# Reshaping a nanobody against the BRCT domain of DNA ligase 4

The starting design was a nanobody (VHH) that rested all three of its CDR loops on the BRCT domain of DNA ligase 4 from Coprinopsis cinerea.

Target sequence: DPDVIFKHLCFYLDSPANAQRHGMATRPKYEAAITKSFEEVEKLIKDNGGKIVDLDEPKLTHVVLDKRDDSRRVELMKRTSKPRRRHLVLSDYIEACIDEGTLLDEEGESF

Starting nanobody: QVQLQESGGGLVQAGGSLRLSCAASERTFRHYSMGWFRQAPGREREFLAQISPLAVMTYYAESVKDRTTISRDNAKNTVYLEMNNLNADDTGIYFCAAEHTLYVTRGPRHFYWGQGTQVTVSS

Folding the sequences together gives this model.
């Protein structure tokens, strides 16, 4: 098997459907485009050894937002800061890591 | 700091097409989400399109999405904008922009800008 960069990492994708399931607001006019984008991000994560998990998963390591739908970032920042450090990233991060062949940490803790 | 240089502007007839290029000077170009904006005289800069680091995701302003394509060639550190069916309202200075935001931030979004290239659409 190929060496995979997201091995041992667990990702929650804050898609419109997932946000709605957790009782959080979403914006309908971007819903289809963002959903399609997260389908691609999910494939990228899985193809590189990562796992997709729900927000309440104890092993969650990363929360992923689409930059056009960031209204939940403050609430998610609170959830990602305790009791374990979890990273709140944009979907661009996933692509950049794949392109570099490693996890990037240029400003990962500055939330 | 990434430095950006646009090219491909000039005079275009109404109904025609434009194809702009933007070359970046920094090896880490592939860590940037790249975009295009434009500015007509007396107006604020207007977002047109943005493309993610590996081109998996593209974003377009609703007003131009039906006639605009953004693409990138990471081997050449270059991002492109193609826009068809031009009209006089498309006249302005077109700017390449780079956003190095891989993590959610508390502050406003920050872009590095090129110098711009003039596009003039004649009727």
């Amino acid at each position: 098997d190929p060496d995979v960069i997201f091995k041992h990492l667990c990702f929650y994708l804050d898609s419109p459907a997932n946000a709605q399931r957790h009782g959080m607001a979403t914006r309908p006019k971007y819903e289809a485009a963002i959903t399609k984008s997260f389908e691609e991000v999910e494939k990228l994560i899985k193809d590189n050894g990562g796992k997709i998990v729900d927000l309440d998963e104890p092993k969650l390591t990363h929360v992923v937002l689409d930059k056009r739908d960031d209204s939940r970032r403050v609430e998610l920042m609170k959830r990602t800061s305790k009791p374990r450090r979890r990273h709140l990233v944009l979907s661009d991060y996933i692509e950049a890591c794949i392109d570099e062949g490693t996890l990037l940490d240029e400003e990962g803790e500055s939330f | 700091q990434v430095q950006l240089q646009e090219s491909g502007g000039g005079l275009v007839q109404a109904g025609g097409s434009l194809r702009l290029s933007c070359a970046a000077s920094e090896r880490t170009f592939r860590h940037y989400s790249m975009g295009w904006f434009r500015q007509a005289p007396g107006r604020e800069r207007e977002f047109l399109a943005q493309i993610s680091p590996l081109a998996v995701m593209t974003y377009y302003a609703e007003s131009v999405k039906d006639r605009t394509t953004i693409s990138r060639d990471n081997a050449k550190n270059t991002v492109y904008l193609e826009m068809n069916n031009l009209n006089a309202d498309d006249t302005g200075i077109y700017f390449c922009a780079a956003e190095h935001t891989l993590y959610v931030t508390r502050g406003p979004r920050h872009f590095y800008w090129g110098q711009g290239t003039q596009v003039t659409v004649s009727s």

Residues are numbered sequentially along each chain, without an antibody numbering scheme. All structures and outcomes here are model predictions, and none has been checked by experiment.

CDR1 and CDR2 lay against an acidic stretch of target helix. Binder R30 formed a salt bridge with target D99, while binder H31 and S52 hydrogen-bonded to target E100 and E95, respectively. In CDR3, binder L102 paired its backbone with that of target strand residue L90, and binder V104 packed against target L65, R73, L88 and L90. Each variant was built on, and compared with, the current lead, meaning the best design up to that point.

## L102H

Replacing L102 in CDR3 with histidine left predicted binding essentially unchanged. Leucine had packed against target D92, Y93 and A96, whereas histidine only grazed L90 and D92 and lost the backbone pairing. New packing by binder V104 and T105 may have compensated. The starting design remained the current lead.

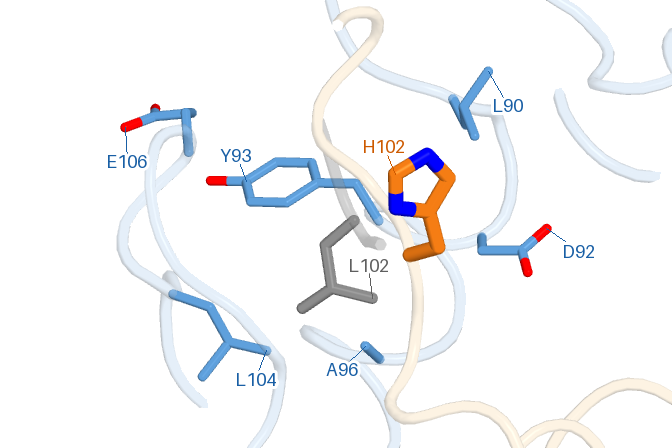
L102H near target L90, D92, Y93 and A96, with the old side chain in gray, the new one in orange and target residues in blue. In every panel, a dashed line is a polar contact in that particular model; only those that persist from model to model count as bonds in the text.

## L54F

Phenylalanine at CDR2 position 54 was predicted to impair binding. Leucine had made a backbone hydrogen bond to target E95 and nestled against E95, I98 and D99. The variant could not be placed reliably on the target, perhaps because a rigid ring fitted that surface poorly.

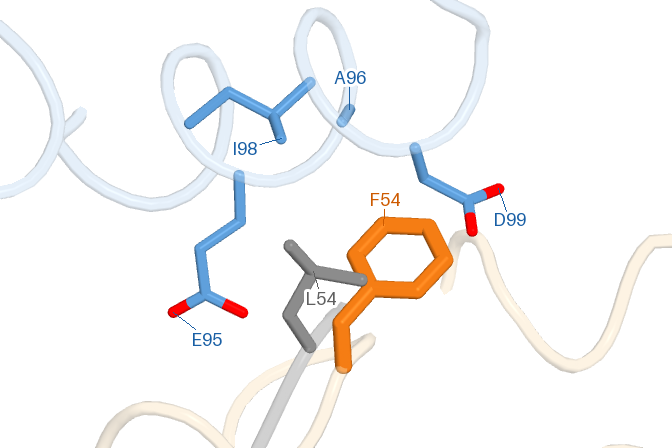
L54F beside target E95, A96, I98 and D99.

## L54Y

With tyrosine at the same position, the nanobody was less likely to bind, by the model. Its hydroxyl could in principle hydrogen-bond to the nearby acids, but no dependable binding mode emerged to replace leucine's fit against target E95, I98 and D99.

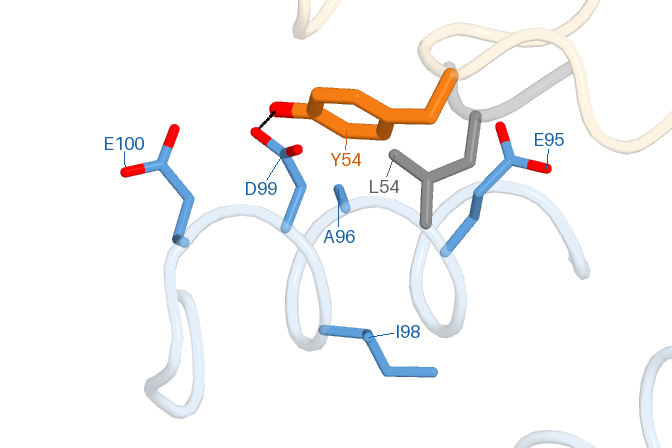
L54Y with target E95, I98, D99 and E100.

## L54Y and T101M

Combining L54Y with T101M in CDR3 reduced predicted binding. Binder T101 had only brushed target L90 and D92, and the complex was too uncertain to show what methionine did there. Since L54Y alone had behaved similarly, this said little about T101M.

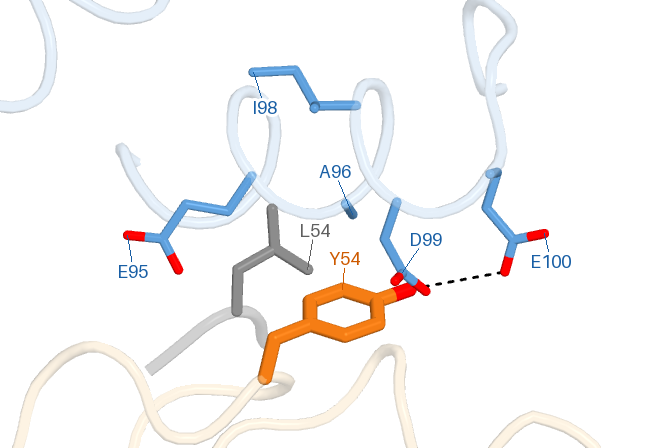
The L54Y replacement in this pair, near target E95, I98 and D99.

## L54K

Predicted affinity fell when binder L54 became lysine. A positive charge might seem a natural partner for target E95 and D99, yet the model settled on no clear arrangement. Leucine's packing, including against hydrophobic target I98, may have mattered more than matching charges.

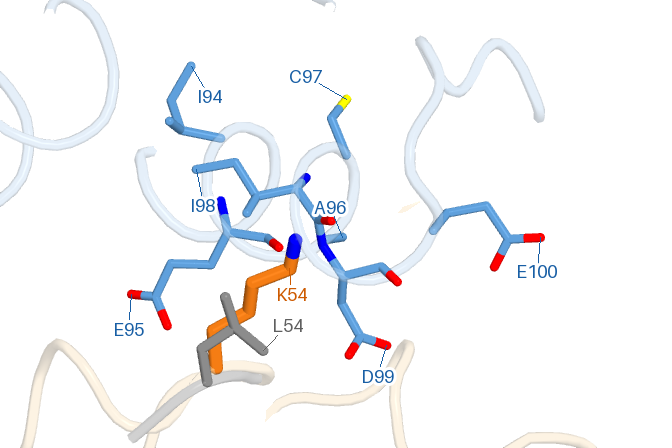
L54K overlaid on the earlier design's pose, near target E95, I98 and D99.

## T101H

Histidine in place of CDR3 residue T101 was predicted to boost binding greatly. Where threonine had hardly reached the target, the larger ring packed against L90, and binder R106 also came to rest on target R73. Filling spare room beside the strand plausibly steadied the loop. This variant became the current lead.

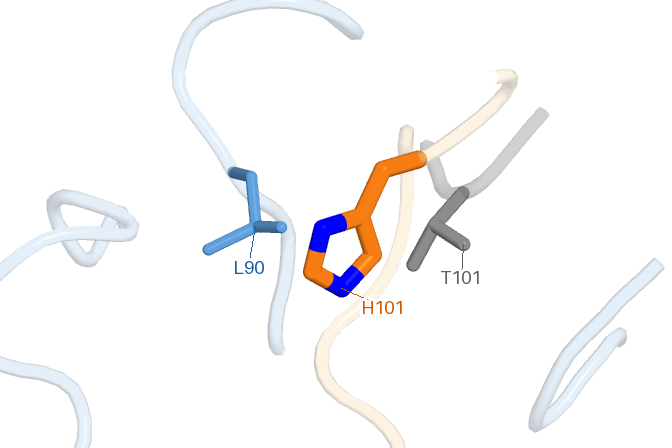
T101H next to target L90.

## L102Y and R106S

Together, these CDR3 replacements diminished predicted binding. Tyrosine kept leucine's contacts and also reached target L104. Serine removed a like-charge pairing with target R73 but gave up arginine's packing there, and binder Y103 lost touch with target Y93. The lost packing may have outweighed the charge relief, though neither replacement was tested alone.

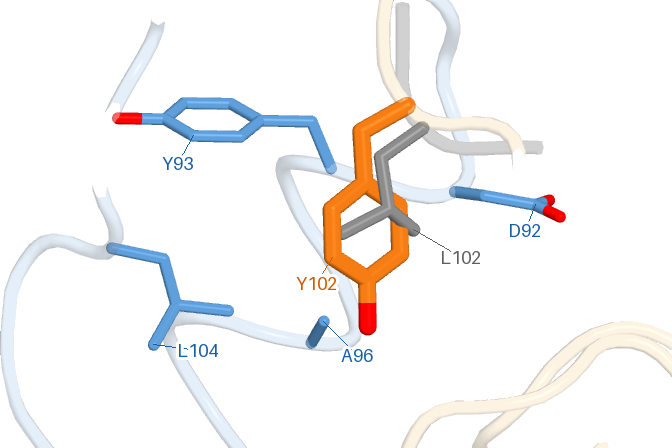
L102Y among target D92, Y93, A96 and L104.

## L54M

Methionine at binder position 54 lowered predicted affinity. It preserved the backbone hydrogen bond to target E95 and the packing on E95 and I98, but no longer lay against D99. Binder R106 also lost its packing on target R73. Even a flexible hydrophobic substitute seemed unable to match leucine's branched shape.

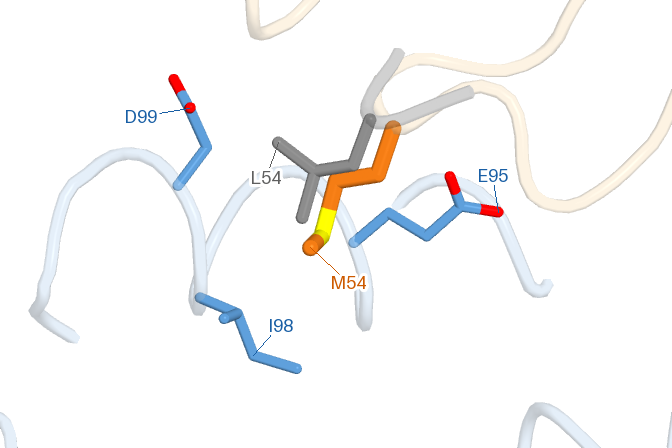
L54M against target E95, I98 and D99.

## Q50H

Changing Q50 in CDR2 to histidine improved predicted binding. Glutamine had scarcely met target K67, while histidine hydrogen-bonded to it, as an uncharged imidazole can by accepting from lysine. The backbones of binder A55 and V56 also gained hydrogen bonds to target E95, although some nearby packing was lost. Q50H joined T101H in the current lead.

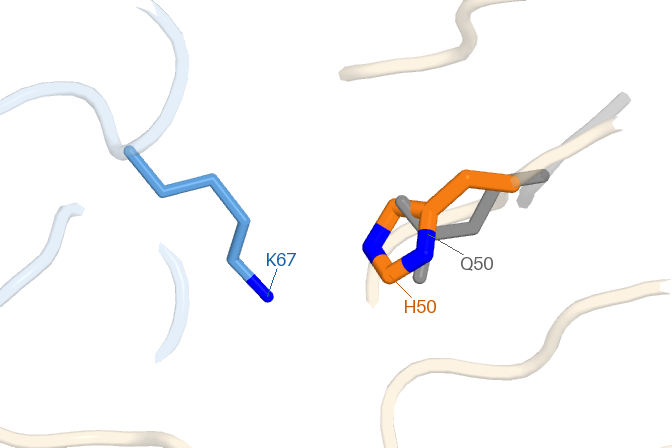
Q50H beside target K67.

## H100R and L102Y

This CDR3 pair made no real difference to predicted binding. Binder H100 had packed on target F111, which arginine only skimmed, while tyrosine again added contact with target L104. Binder T58 gained a backbone hydrogen bond to target R68, but those from A55 and V56 to target E95 disappeared. Gains and losses may have cancelled, and neither replacement was kept.

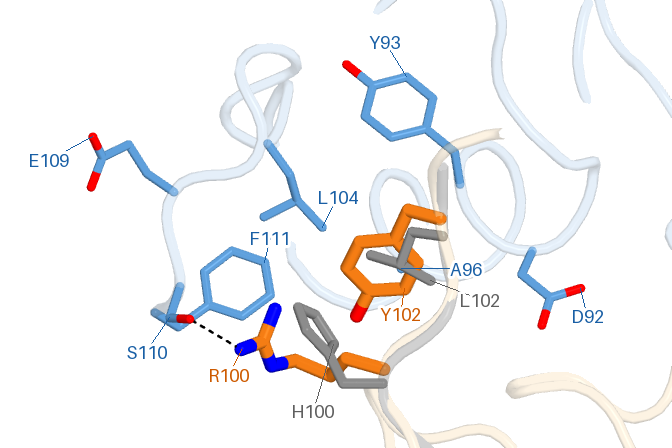
L102Y and H100R with target Y93, L104, E109, S110 and F111.

## S33T and L102Y

Predicted affinity fell sharply with S33T in CDR1 alongside L102Y. Binder S33 had hydrogen-bonded to target K67 and D92, and L102 had paired with target L90, but the variant had no trustworthy placement. Tyrosine had been accommodated in other combinations, so threonine's extra methyl may have crowded a tight polar site, although S33T was not isolated.

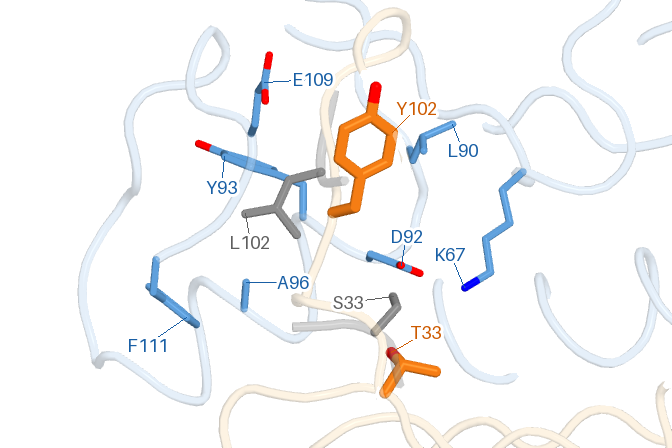
L102Y and S33T near target K67, L90, D92 and Y93.

## L102M and V104P

These two CDR3 replacements made the nanobody more likely to bind, by the model. Methionine retained the backbone pairing with target L90 and traded packing on A96 for L104. Proline lost valine's contact with target L65 but stayed against R73, L88, V89 and L90.

Proline may have stiffened the loop in a useful shape while methionine adapted to the surface, but their contributions could not be separated. Both entered the current lead, despite the loss of the backbone hydrogen bonds from binder A55 and V56 to target E95.

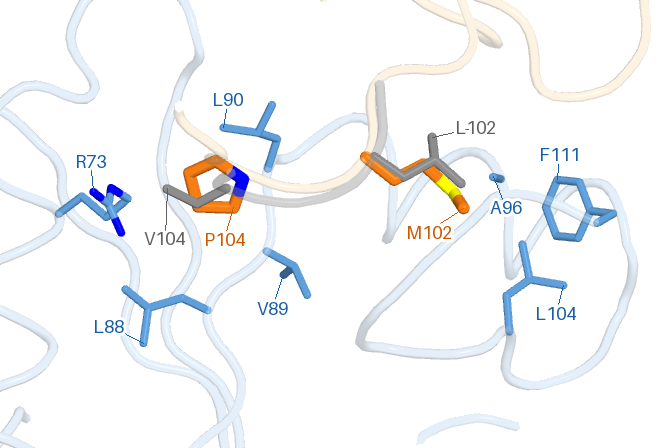
L102M and V104P with target R73, L88, V89, L90, L104 and F111.

## S52F

Phenylalanine in place of CDR2 residue S52 was predicted to impair binding. Serine's hydrogen bond to target E95 gave way to ring packing on S91, D92 and E95. The nanobody shifted, and binder M57 came off target K67 and R68, suggesting that this spot suited a small polar side chain.

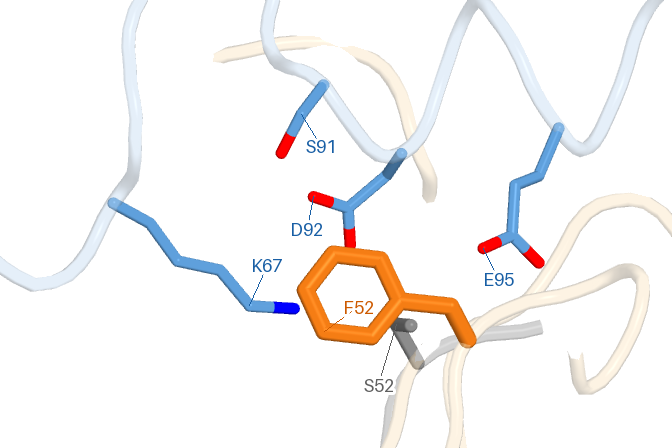
S52F among target K67, S91, D92 and E95.

## P53L and H100R

Predicted binding was reduced by P53L in CDR2 together with H100R. Leucine kept proline's packing on target D92 and E95, reached A96 and added a backbone hydrogen bond to E95. However, arginine found no stable partner in place of target F111, and binder H50 lost its hold on target K67. Either replacement could have been responsible.

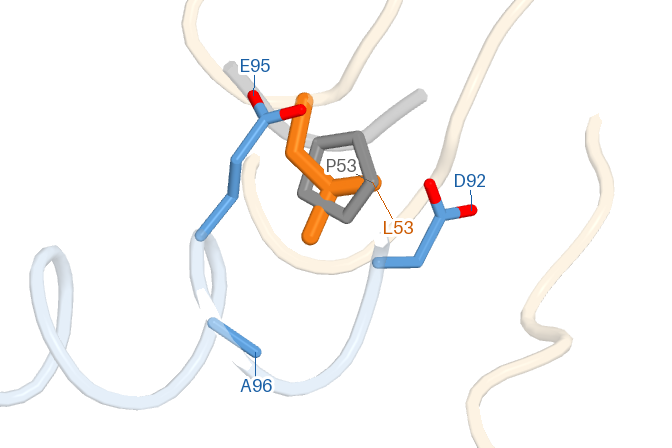
P53L beside target D92, E95 and A96.

## Y103R

Arginine at CDR3 position 103 left predicted affinity about level. Tyrosine had hydrogen-bonded to the backbone of target D105 and lain along the loop from D105 to G108. Arginine covered less of that loop and approached positively charged target R85, but formed a salt bridge with E107. The exchange appeared even, and the current lead kept tyrosine.

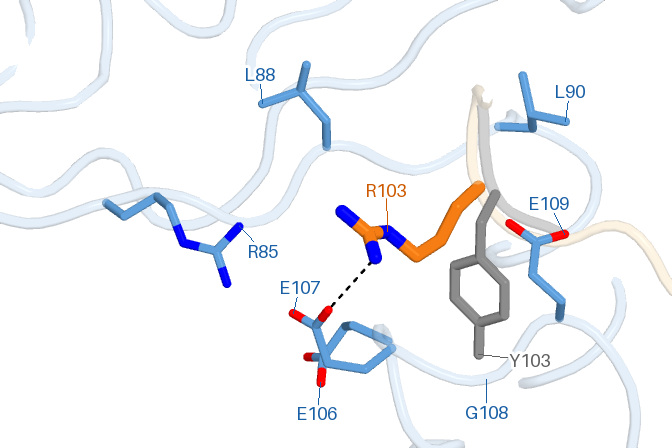
Y103R near target R85, E106, E107 and G108.

## H50Q and H100R

Restoring glutamine at binder position 50 while introducing H100R diminished predicted binding. The hydrogen bond and packing from H50 to target K67 faded to a slight touch, and arginine again lacked histidine's contact with target F111. This agreed with the earlier gain from Q50H, though H100R could also have contributed.

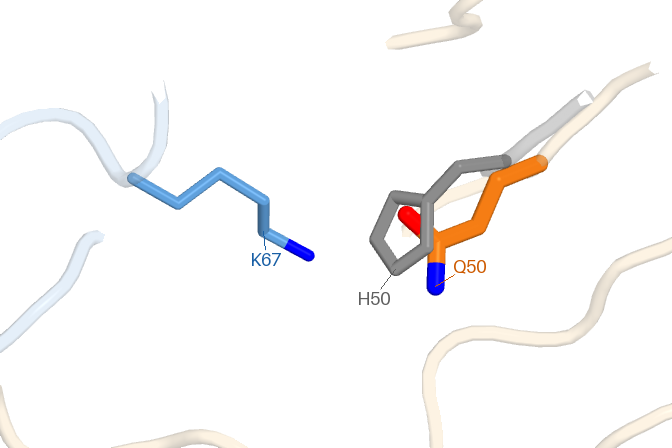
H50Q next to target K67.

## P53N and Y103K

With P53N in CDR2 and Y103K in CDR3, the design was far less likely to bind, by the model. Asparagine gained a backbone hydrogen bond to target E95 but lost proline's packing on D92. Lysine exchanged tyrosine's hydrogen bond to target D105 for a salt bridge with E107.

These contacts did not readily explain so large a drop. Arginine had made a similar exchange without harm, so losing proline's rigidity was one possible cause, though it was not tested separately.

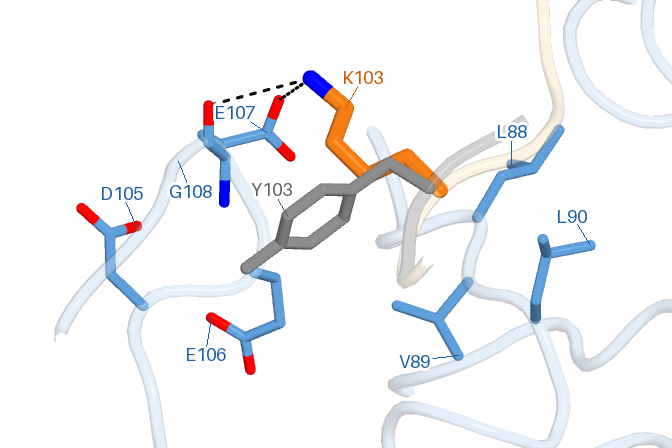
Y103K along target D105, E106, E107 and G108.

## Y103W

Predicted affinity fell when binder Y103 became tryptophan. The larger ring left the target's D105 to G108 loop and packed instead against K67, D70, R73 and L90. Binder R30 also lost its hydrogen bond to target D99 and its salt bridge with E100. The relocated ring apparently did not make up for these losses.

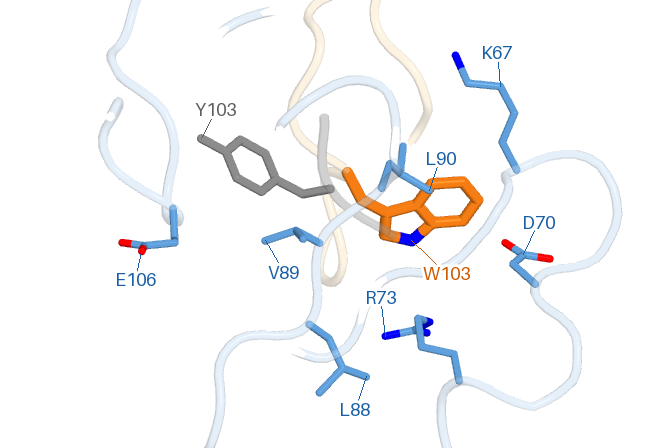
Y103W with target K67, D70, R73, L90 and E106.

## H31K and P104L

Pairing H31K in CDR1 with P104L in CDR3 reduced predicted binding. Histidine had packed on target A96, D99 and E100 and hydrogen-bonded to E100, whereas lysine made only glancing contact. Leucine added packing on target L65 and a backbone hydrogen bond to R73, but binder H101 came away from target L90. Weaker CDR1 contact and a looser CDR3 were both plausible causes.

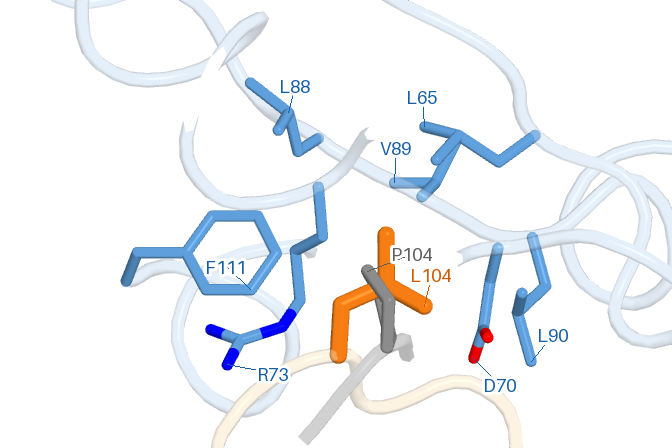
P104L among target L65, R73, L88, V89 and L90.

## The final design

The best design overall came from the L102M and V104P variant, which also carried T101H and Q50H. Its predicted binding was greatly improved over the start, and its interface was modelled with confidence.

Final nanobody: QVQLQESGGGLVQAGGSLRLSCAASERTFRHYSMGWFRQAPGREREFLAHISPLAVMTYYAESVKDRTTISRDNAKNTVYLEMNNLNADDTGIYFCAAEHHMYPTRGPRHFYWGQGTQVTVSS

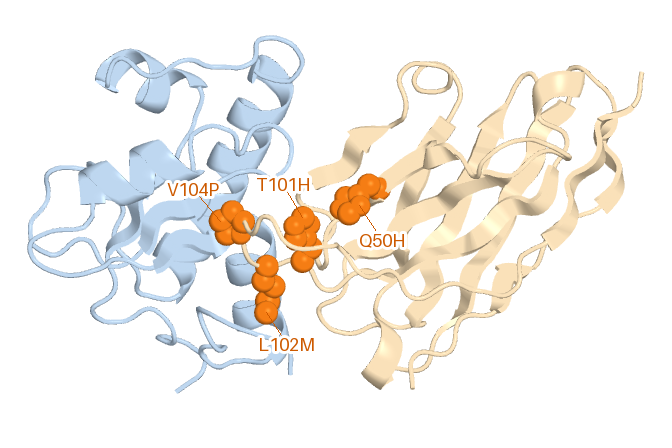
The whole final complex, with the target in pale blue, the binder in pale orange and side chains that differ from the start as orange spheres.

## What the predictions favored on this target

Along the target's acidic helix, the predictions favored close fit over added positive charge. Binder R30 and H31 engaged target D99 and E100, while P53 and L54 packed around target E95. Leucine at 54 outperformed aromatic rings, lysine and methionine. Small polar serines at binder positions 33 and 52 supplied hydrogen bonds, and histidine at 50 suited target K67.

At the target's L88 to L90 strand, the preferred CDR3 had histidine at 101, a backbone pairing from 102 to target L90, and the combination of M102 with P104. Binder position 103 accepted tyrosine or arginine against the acidic target loop around E107.

The predictions argued against replacing binder L54 or placing phenylalanine at 52 or tryptophan at 103. Variants that altered S33, P53 or H31 also fared worse, though always with a second replacement present. Extra contacts were not enough on their own: several variants gained them locally, lost others elsewhere and were predicted to bind less well.